# Fitting a nanobody to a mouse rhodanese domain

The starting design is a 120-residue nanobody that rests all three of its binding loops, CDR1, CDR2 and CDR3, against a rhodanese domain of mouse thiosulfate sulfurtransferase. Every structure and outcome here is a computed prediction, and none comes from a lab measurement.

Target: LGPSLRVLDASWYSPGTRQARKEYQERHVPGASFFDIEECRDTTSPYEMMLPSEAHFGDYVGNLGISNDTHVVVYDGDDLGSFYAPRVWWMFRVFGHRTVSVLNGGFRNWLKEGHPVTS

Starting design: QVQLVESGGGLVQAGGSLRLSCAASGFTLDELYTGWYRQAPGKQRELVAAIAIFGGTKYADFVEGRFTISRGNAKNTVYLQMNSLSVEDTAVYYCATGLDPSPLSPDWYWGQGTQVTVSS

This is the structural model for those sequences.
């Protein structure tokens, strides 16, 4: 079903460990966009994960094809369950977008169940 | 009225186990990140383990599989099961909770700490 669904890879890893954007580029859930938590933040702050303004958030997710009627599913590639995807889920809720959920078991479970991936 | 209270600390011999509890009053922890941090004398406070809103976990490298963070059946409790304790684990252990998974975020709310002392 059409444009009412968007899937986001919201992976984030400590510097020097894993490279989330590169891993997304190599494989991700078909149709998923990468949600860069470091880009979608208050870029004037020295703190990594400060929330962006409502306007900045709206522009960012709008460029990912997300509108008021879009159901959003967020996942990440963390080894021990979704760790950063829940923060992104919460961001959507804070900014008034309540049709958002976290993929059960994250990307690890998606791969374990043998579901398709793309690059 | 909002409080985080750690308990379960104490004196234990090396190789032993302790279970720390973090109990919230006036709110629930199941929709918050909750972390255990520790601080030994003269050292910086460091993450031990954290549990995310939907149950994903993270552990510091020094944990080496010895500790487990979990949520209790009551939505207001988080535990840290500590096994195979060594003298190097001696510290004050703090429970903290918030919506930002970044360590030491200004949005996190902290408990008062519970002392863990491991003797050889």
């Amino acid at each position: 079903l059409g444009p009412s669904l968007r899937v986001l890879d919201a992976s984030w890893y400590s510097p020097g460990t894993r490279q989330a954007r590169k891993e997304y580029q190599e494989r991700h859930v078909p149709g998923a966009s990468f949600f860069d938590i470091e880009e979608c933040r208050d870029t004037t702050s020295p703190y990594e994960m400060m929330l962006p303004s409502e306007a900045h958030f709206g522009d960012y997710v709008g460029n990912l094809g997300i509108s008021n009627d879009t159901h959003v599913v967020v996942y990440d590639g963390d080894d021990l369950g979704s760790f950063y995807a829940p923060r992104v889920w919460w961001m959507f809720r804070v900014f008034g977008h309540r049709t958002v959920s976290v993929l059960n078991g994250g990307f690890r479970n998606w791969l374990k169940e043998g579901h398709p991936v793309t690059s | 009225q909002v409080q985080l209270v750690e308990s379960g600390g104490g004196l234990v011999q090396a190789g032993g186990s302790l279970r720390l509890s973090c109990a919230a009053s006036g709110f629930t922890l199941d929709e918050l990140y909750t972390g255990w941090y520790r601080q030994a004398p003269g050292k910086q406070r460091e993450l031990v383990a954290a549990i995310a809103i939907f149950g994903g976990t993270k552990y510091a490298d020094f944990v080496e599989g010895r500790f487990t963070i979990s949520r209790g059946n009551a939505k207001n409790t988080v535990y840290l099961q500590m096994n195979s304790l060594s003298v190097e684990d001696t510290a004050v252990y703090y429970c903290a909770t918030g919506l930002d998974p970044s360590p030491l975020s200004p949005d996190w709310y902290w408990g008062q700490g519970t002392q863990v002392t491991v003797s050889s």

Numbering runs sequentially along each chain, without an antibody scheme. The binder's Tyr33, Ala50, Ala52 and Lys58 gather around target Phe83, just before a helix carrying target Pro86, Arg87, Trp89 and Trp90. CDR2 also lies along target Asp78 and Leu80, while CDR3 reaches from the helix to target Met49.

Each step makes swaps in the best binder so far, called the reference. Residues belong to the binder unless marked as the target's.

## Step 1: p.Ala52Leu + p.Thr57Tyr + p.Leu99Tyr

Q: Ala52 touches target Phe83, Thr57 pairs backbones with target Leu80, and Leu99 leans on target Trp90. How does the variant fare against the reference?

A: It fares worse in the prediction, so the starting design stays. No reliable pose emerges. All three side chains grow, making crowding a plausible cause.

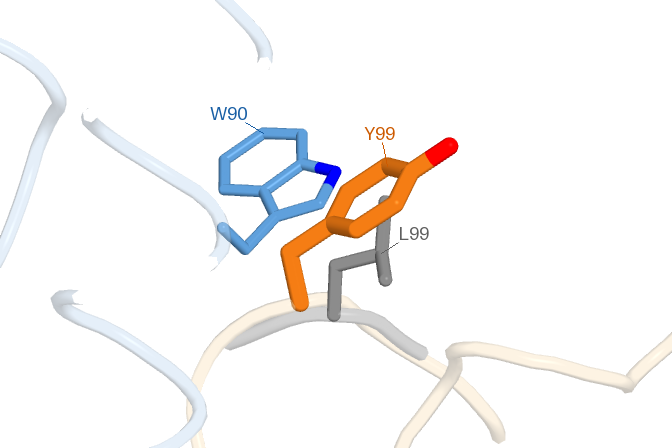
The p.Leu99Tyr swap, with the old side chain gray, the new one orange and target Trp90 blue. Only one of the repeated predictions is pictured each time, with dashes for its possible hydrogen bonds; some don't hold up in repeat predictions, and the text doesn't count them.

## Step 2: p.Leu99Pro

Q: Leu99, in CDR3, rests against target Trp90. Is the proline variant a better binder, a worse one, or equivalent?

A: A far better predicted binder, and the new reference. Pro99 keeps the tryptophan contact and adds a hydrogen bond from its backbone to target Arg87. Proline's ring restricts the backbone, probably holding the loop in a shape that suits the target helix.

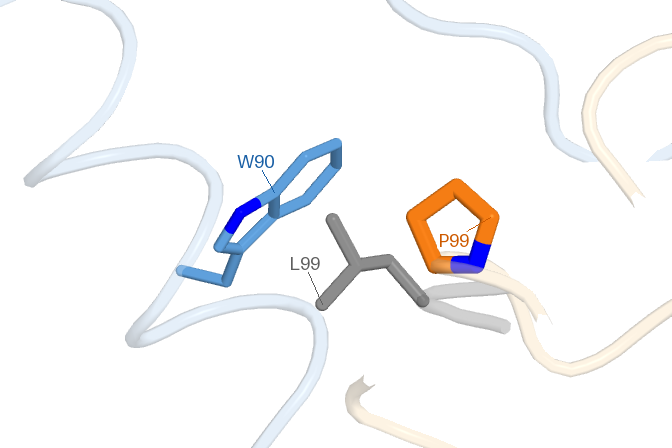
The p.Leu99Pro swap beside target Trp90.

## Step 3: p.Gly56Trp + p.Pro99Ile + p.Ser102Asp

Q: Gly56 skims the target loop from Leu80 to Phe83, Pro99 engages target Arg87 and Trp90, and Ser102 grazes target Glu48. Which direction does binding move?

A: Predicted binding moves sharply downward, and the binder cannot be placed with confidence. Bulk at 56, the lost proline and an acid near target Glu48 are all suspects.

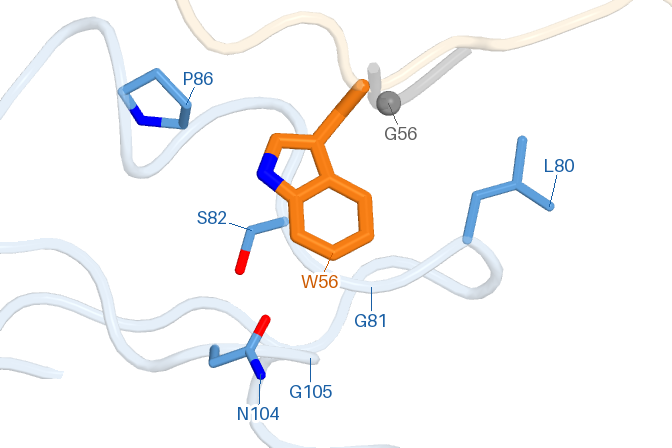
The p.Gly56Trp swap among target residues including Leu80, Gly81, Ser82 and Pro86.

## Step 4: p.Asp100Asn + p.Leu104Gly

Q: In CDR3, Asp100 forms a salt bridge with target Arg87, and Leu104 brushes target Tyr47. How does this pair fare?

A: It is predicted to fare better, and both swaps carry forward. Asn100 gives up the salt bridge but hydrogen-bonds to the backbone of target Glu48 and Met49, and nestles against that methionine. Gly104 remains marginal. Unlike aspartate, asparagine can donate hydrogen bonds and brings no charge toward the glutamate. That may explain the gain, though glycine could contribute.

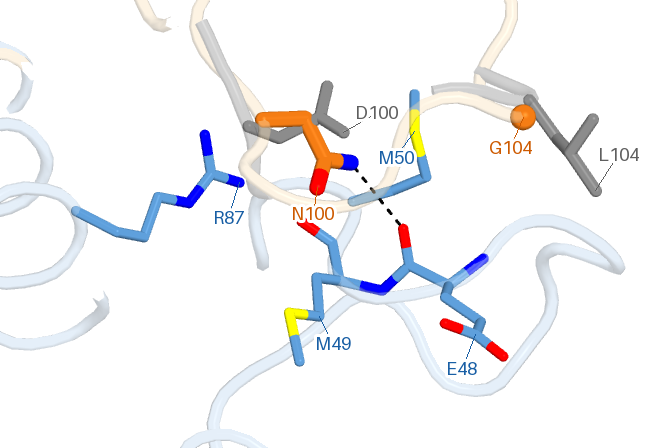
The p.Asp100Asn + p.Leu104Gly swaps with target Glu48, Met49, Met50 and Arg87.

## Step 5: p.Ala52Asn

Q: Ala52, in CDR2, sits against target Phe83. Does asparagine make a better, worse or equivalent binder?

A: A far worse binder by prediction, with no dependable pose. A larger, polar side chain probably fits badly where a methyl group meets an aromatic ring.

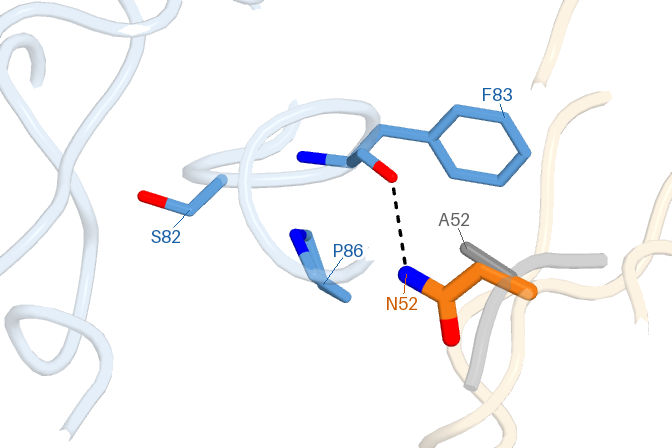
The p.Ala52Asn swap near target Ser82, Phe83 and Pro86.

## Step 6: p.Gly56Val + p.Thr57Ile + p.Pro101Trp

Q: Gly56 skims the target's Leu80 loop, Thr57 bonds to its backbone, and Pro101 contacts target Met49, Tyr84 and Arg87. Which way does binding move?

A: Nowhere much; the prediction stays about flat and the reference stands. Val56 settles against the loop and Trp101 additionally reaches target Trp12. However, Ile57 and Asn100 lack the earlier bonds to the target backbone, and Tyr59 leaves target Leu80. Gains and losses seem to cancel.

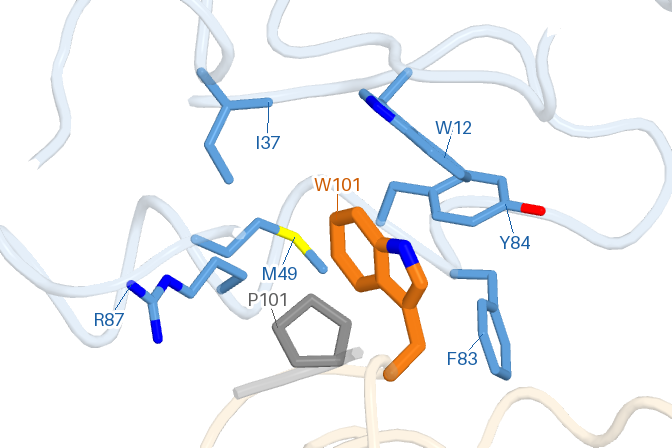
The p.Pro101Trp swap with target Trp12, Ile37, Met49, Phe83, Tyr84 and Arg87.

## Step 7: p.Leu32Ile + p.Thr57Ile + p.Ser102Asn

Q: Leu32, in CDR1, has no consistent partner, Thr57 pairs backbones with target Leu80, and Ser102 hydrogen-bonds to target Glu48. How does this variant fare?

A: It fares better in the model and becomes the reference. Ile32 meets target Pro86 and Trp90, while Ile53 lets go of target Pro86 and Trp89. Ile57 keeps the backbone bond, and Asn102 makes only glancing contact. The new nonpolar contact at 32 is a likely contributor, but is not tested alone.

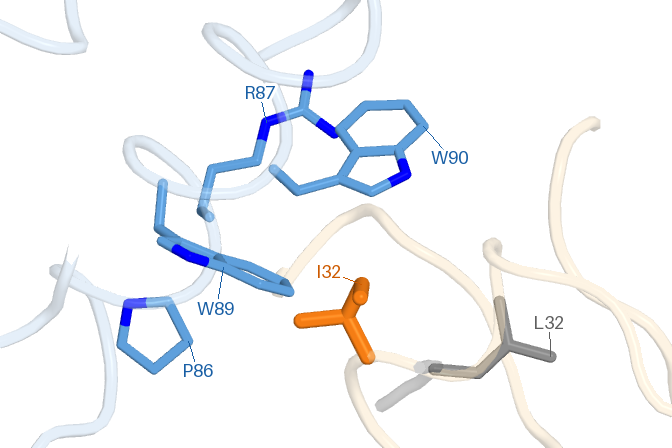
The p.Leu32Ile swap with target Pro86, Arg87, Trp89 and Trp90.

## Step 8: p.Leu29Gly + p.Tyr33Arg + p.Phe54Leu

Q: Leu29's backbone bonds to target Trp90, Tyr33 presses on target Phe83 and Arg87 and bonds to their backbone, and Phe54 covers target Pro86, Trp89 and Val102. Better binder, worse, or equivalent?

A: A far worse predicted binder, without a trustworthy pose. Two central aromatic rings disappear and a positive charge arrives near target Arg87. Either change could be costly, as could a floppier CDR1.

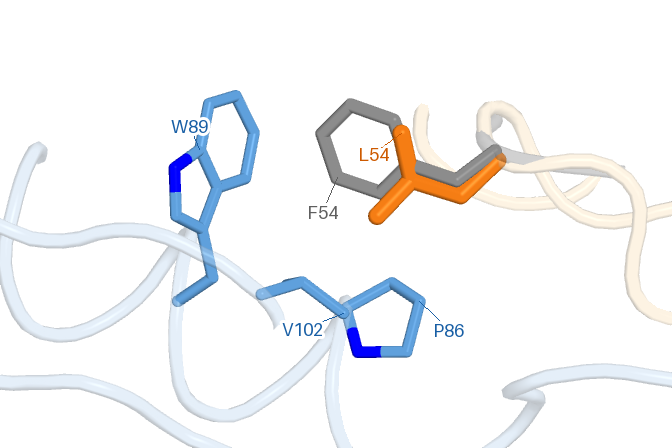
The p.Phe54Leu swap, laid onto the earlier design's pose, with target Pro86, Trp89 and Val102.

## Step 9: p.Ile32Leu + p.Lys58Leu + p.Ser105Gln

Q: Ile32 touches target Pro86 and Trp90, Lys58 salt-bridges target Asp78 while lying on target Phe83, and Ser105 grazes target Tyr47 and Met50. Where does binding go?

A: Steeply downward, as computed. Leu32 loses target Pro86, and Leu58 keeps the phenylalanine contact but cannot form the salt bridge. These losses apparently outweigh gains that include Gln105's contacts with target Tyr47 and Glu48.

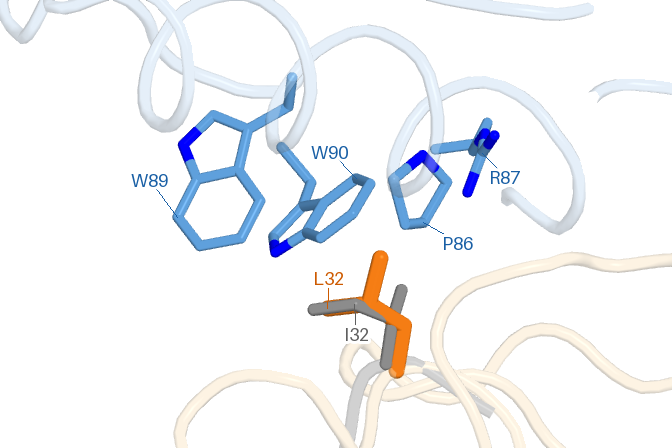
The p.Ile32Leu swap with target Pro86, Arg87, Trp89 and Trp90.

## Step 10: p.Gly56Glu + p.Lys58Asn + p.Pro101Gln

Q: Gly56 borders the target's Leu80 loop, Lys58 pairs with target Asp78, and Pro101 sits among target Met49, Tyr84 and Arg87. How do these swaps fare?

A: They are predicted to fare far worse, and the pose is uncertain. Removing lysine and adding glutamate probably suits target Asp78 poorly, while glutamine replaces a compact nonpolar ring with a flexible polar chain.

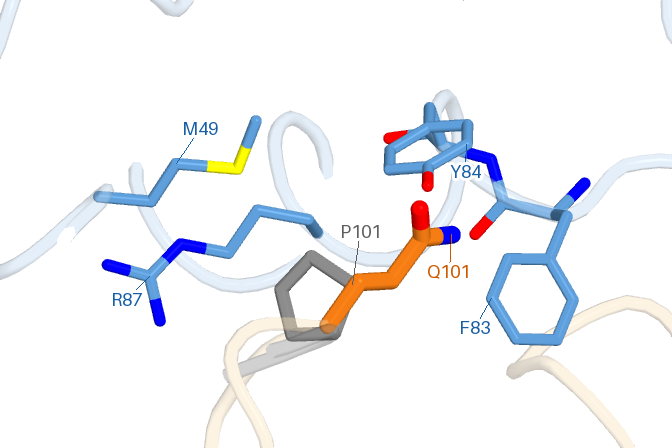
The p.Pro101Gln swap, overlaid on the earlier design's pose, with target Met49, Phe83, Tyr84 and Arg87.

## Step 11: p.Ile57Thr + p.Asn100Asp + p.Asn102Ser

Q: Ile57 pairs backbones with target Leu80. Asn100 bonds to the backbone of target Glu48 and Met49, which Asn102 only brushes. Is this variant better, worse or equivalent?

A: A worse binder in the model. Positions 57 and 102 keep similar contacts, but Asp100 loses the asparagine's hydrogen bonds and hardly reaches the target. That suggests position 100 is responsible.

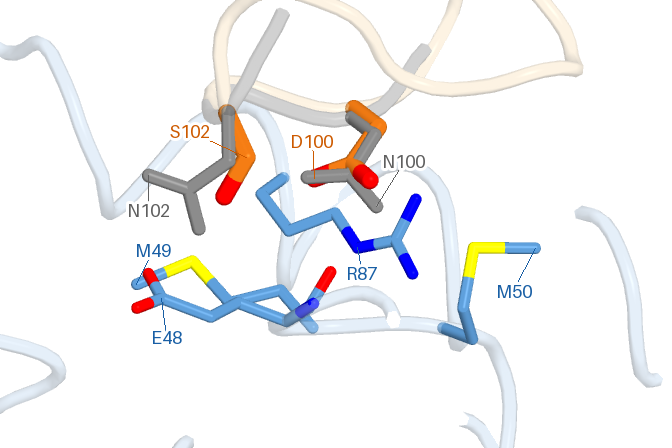
The p.Asn100Asp + p.Asn102Ser swaps with target Glu48, Met49, Met50 and Arg87.

## Step 12: p.Tyr59Leu + p.Pro99Gly + p.Pro106Val

Q: Tyr59 rests on target Leu80, Pro99 engages target Arg87 and Trp90, and Pro106 covers target Tyr47 and Met50. Which direction does binding move?

A: Far downward, by prediction. Leu59 scarcely reaches its partner, Val106 loses target Met50, and Gly99 keeps the backbone bond but loses target Trp90. Thinner packing and a CDR3 loosened by losing two prolines are likely causes.

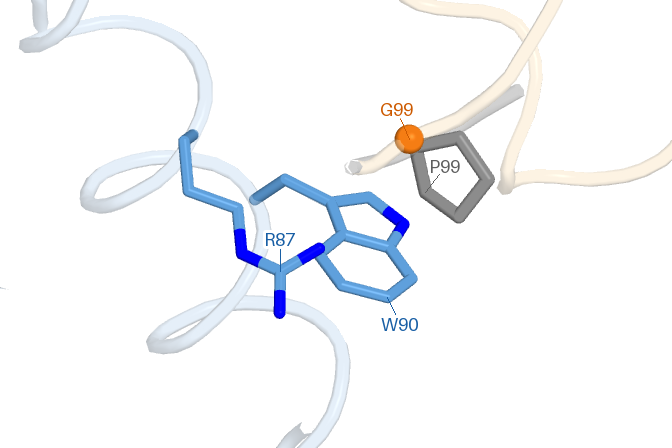
The p.Pro99Gly swap beside target Arg87 and Trp90.

## Step 13: p.Ile57Thr + p.Asn100Asp

Q: Ile57 bonds to the target backbone at Leu80, and Asn100 at the target's Glu48 and Met49. With Asn102 left in place, how does this pair fare?

A: It fares worse in the prediction. Thr57 preserves its bond, while Asp100 lies against target Arg87 without the asparagine's hydrogen bonds. Keeping Asn102 does not rescue the pair, which strengthens the case for an amide at 100.

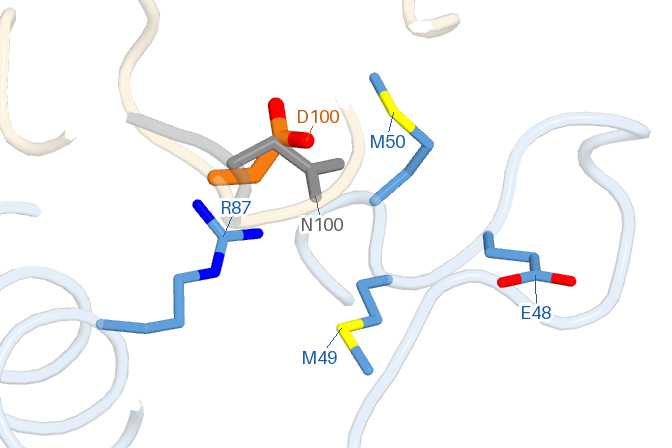
The p.Asn100Asp swap with target Glu48, Met49, Met50 and Arg87.

## Step 14: p.Leu29Phe + p.Pro106Met

Q: Leu29's backbone bonds to target Trp90, and Pro106 touches target Tyr47 and Met50. Better binder, worse, or equivalent?

A: About equivalent as computed, so the reference stays. Phe29 loses the bond and Met106 keeps only the tyrosine contact. New contacts may compensate: Pro101 meets target Phe83, and Asn102 engages target Met49 and Tyr84.

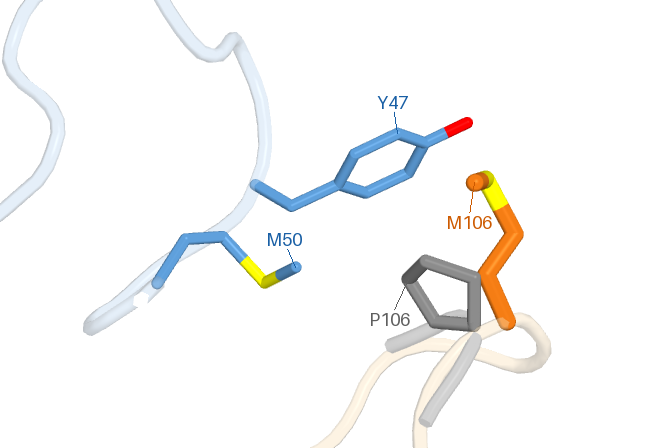
The p.Pro106Met swap beside target Tyr47 and Met50.

## Step 15: p.Gly104Arg

Q: Gly104, in CDR3, makes faint contact with target Tyr47. Which way does arginine move binding?

A: Predicted binding stays roughly level, and the swap is not kept. Arg104 is just as peripheral, so its long, charged side chain probably faces solvent.

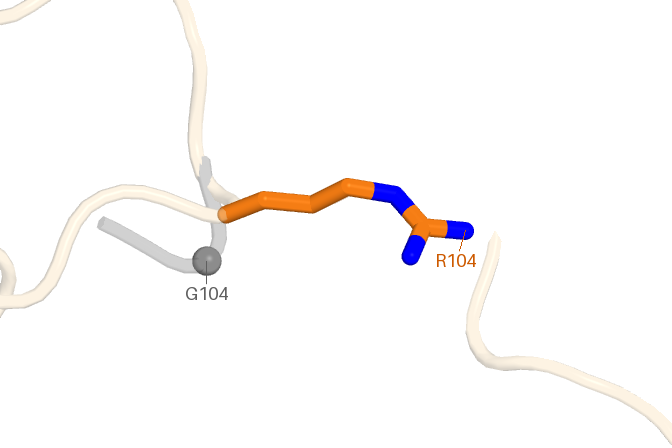
The p.Gly104Arg swap, with no target residue close enough to draw.

## Step 16: p.Leu29Thr

Q: Leu29, in CDR1, hydrogen-bonds to target Trp90 through its backbone. How does threonine fare?

A: It fares about equally in the model, leaving the reference unchanged. Thr29 makes the same bond, which evidently does not require leucine's side chain.

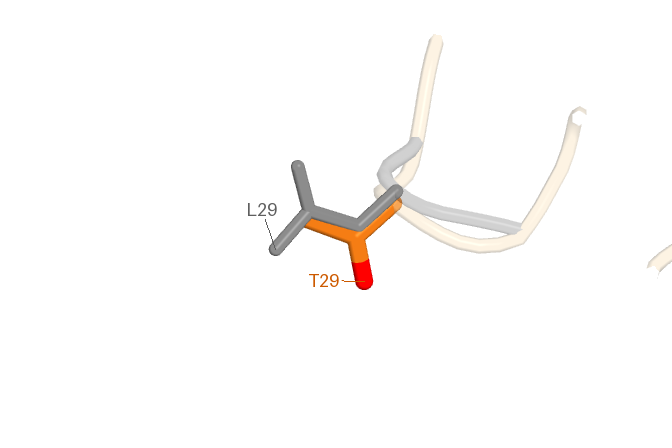
The p.Leu29Thr swap, with no target residue near enough to show.

## Step 17: p.Gly55Tyr + p.Gly56Val + p.Pro106Met

Q: Gly55 and Gly56 skim the target's Leu80 loop, while Pro106 rests on target Tyr47 and Met50. Is the variant better, worse or equivalent?

A: A far worse predicted binder. Val56 touches target Leu80 and Phe83, but Tyr55 finds no lasting partner and Met106 loses target Met50. Ile57's backbone bond and Tyr59's contact with target Leu80 vanish, as does Asn100's bond to target Met49. Val56 and Met106 each appear in earlier level results, so Tyr55 or the combination may be distorting CDR2.

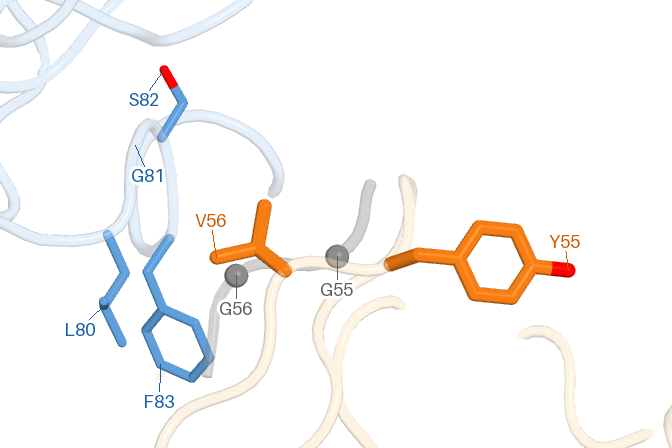
The p.Gly56Val + p.Gly55Tyr swaps with target Leu80, Gly81, Ser82 and Phe83.

## The resulting design

The best design is the reference from step 7, carrying p.Leu32Ile + p.Thr57Ile + p.Leu99Pro + p.Asp100Asn + p.Ser102Asn + p.Leu104Gly. It is predicted to bind far better than the start, with a confidently modelled interface.

Final design: QVQLVESGGGLVQAGGSLRLSCAASGFTLDEIYTGWYRQAPGKQRELVAAIAIFGGIKYADFVEGRFTISRGNAKNTVYLQMNSLSVEDTAVYYCATGPNPNPGSPDWYWGQGTQVTVSS

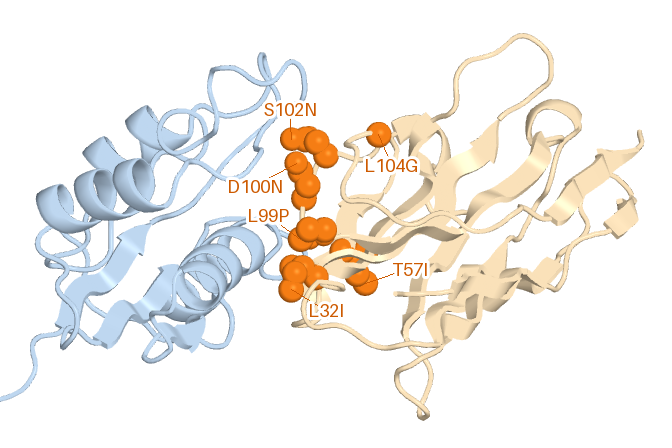
The whole final complex, with the target pale blue, the binder pale orange and side chains that differ from the start as orange spheres.

## What this target wants

The predictions favor close nonpolar packing on target Phe83 and the helix after it. That means aromatic Tyr33 and Phe54, small Ala50 and Ala52, branched Ile32, and rigid Pro99 against target Trp90. Pro99 is the only gain isolated by a single swap.

Around that core, they favor well-matched polar contacts: positive Lys58 opposite target Asp78, neutral Asn100 at the backbone of target Glu48 and Met49, and backbone pairing between position 57 and target Leu80. The rings of Tyr59, Pro101 and Pro106 extend the packing, while positions 29 and 104 tolerate some variety.

The predictions argue against enlarging Ala52 or restoring the acid at 100. Combined swaps also warn against removing Lys58, Pro99 or the central aromatics, and against filling both positions 55 and 56 with bulky side chains. Extra contacts bring little predicted benefit when they come at the cost of these anchors.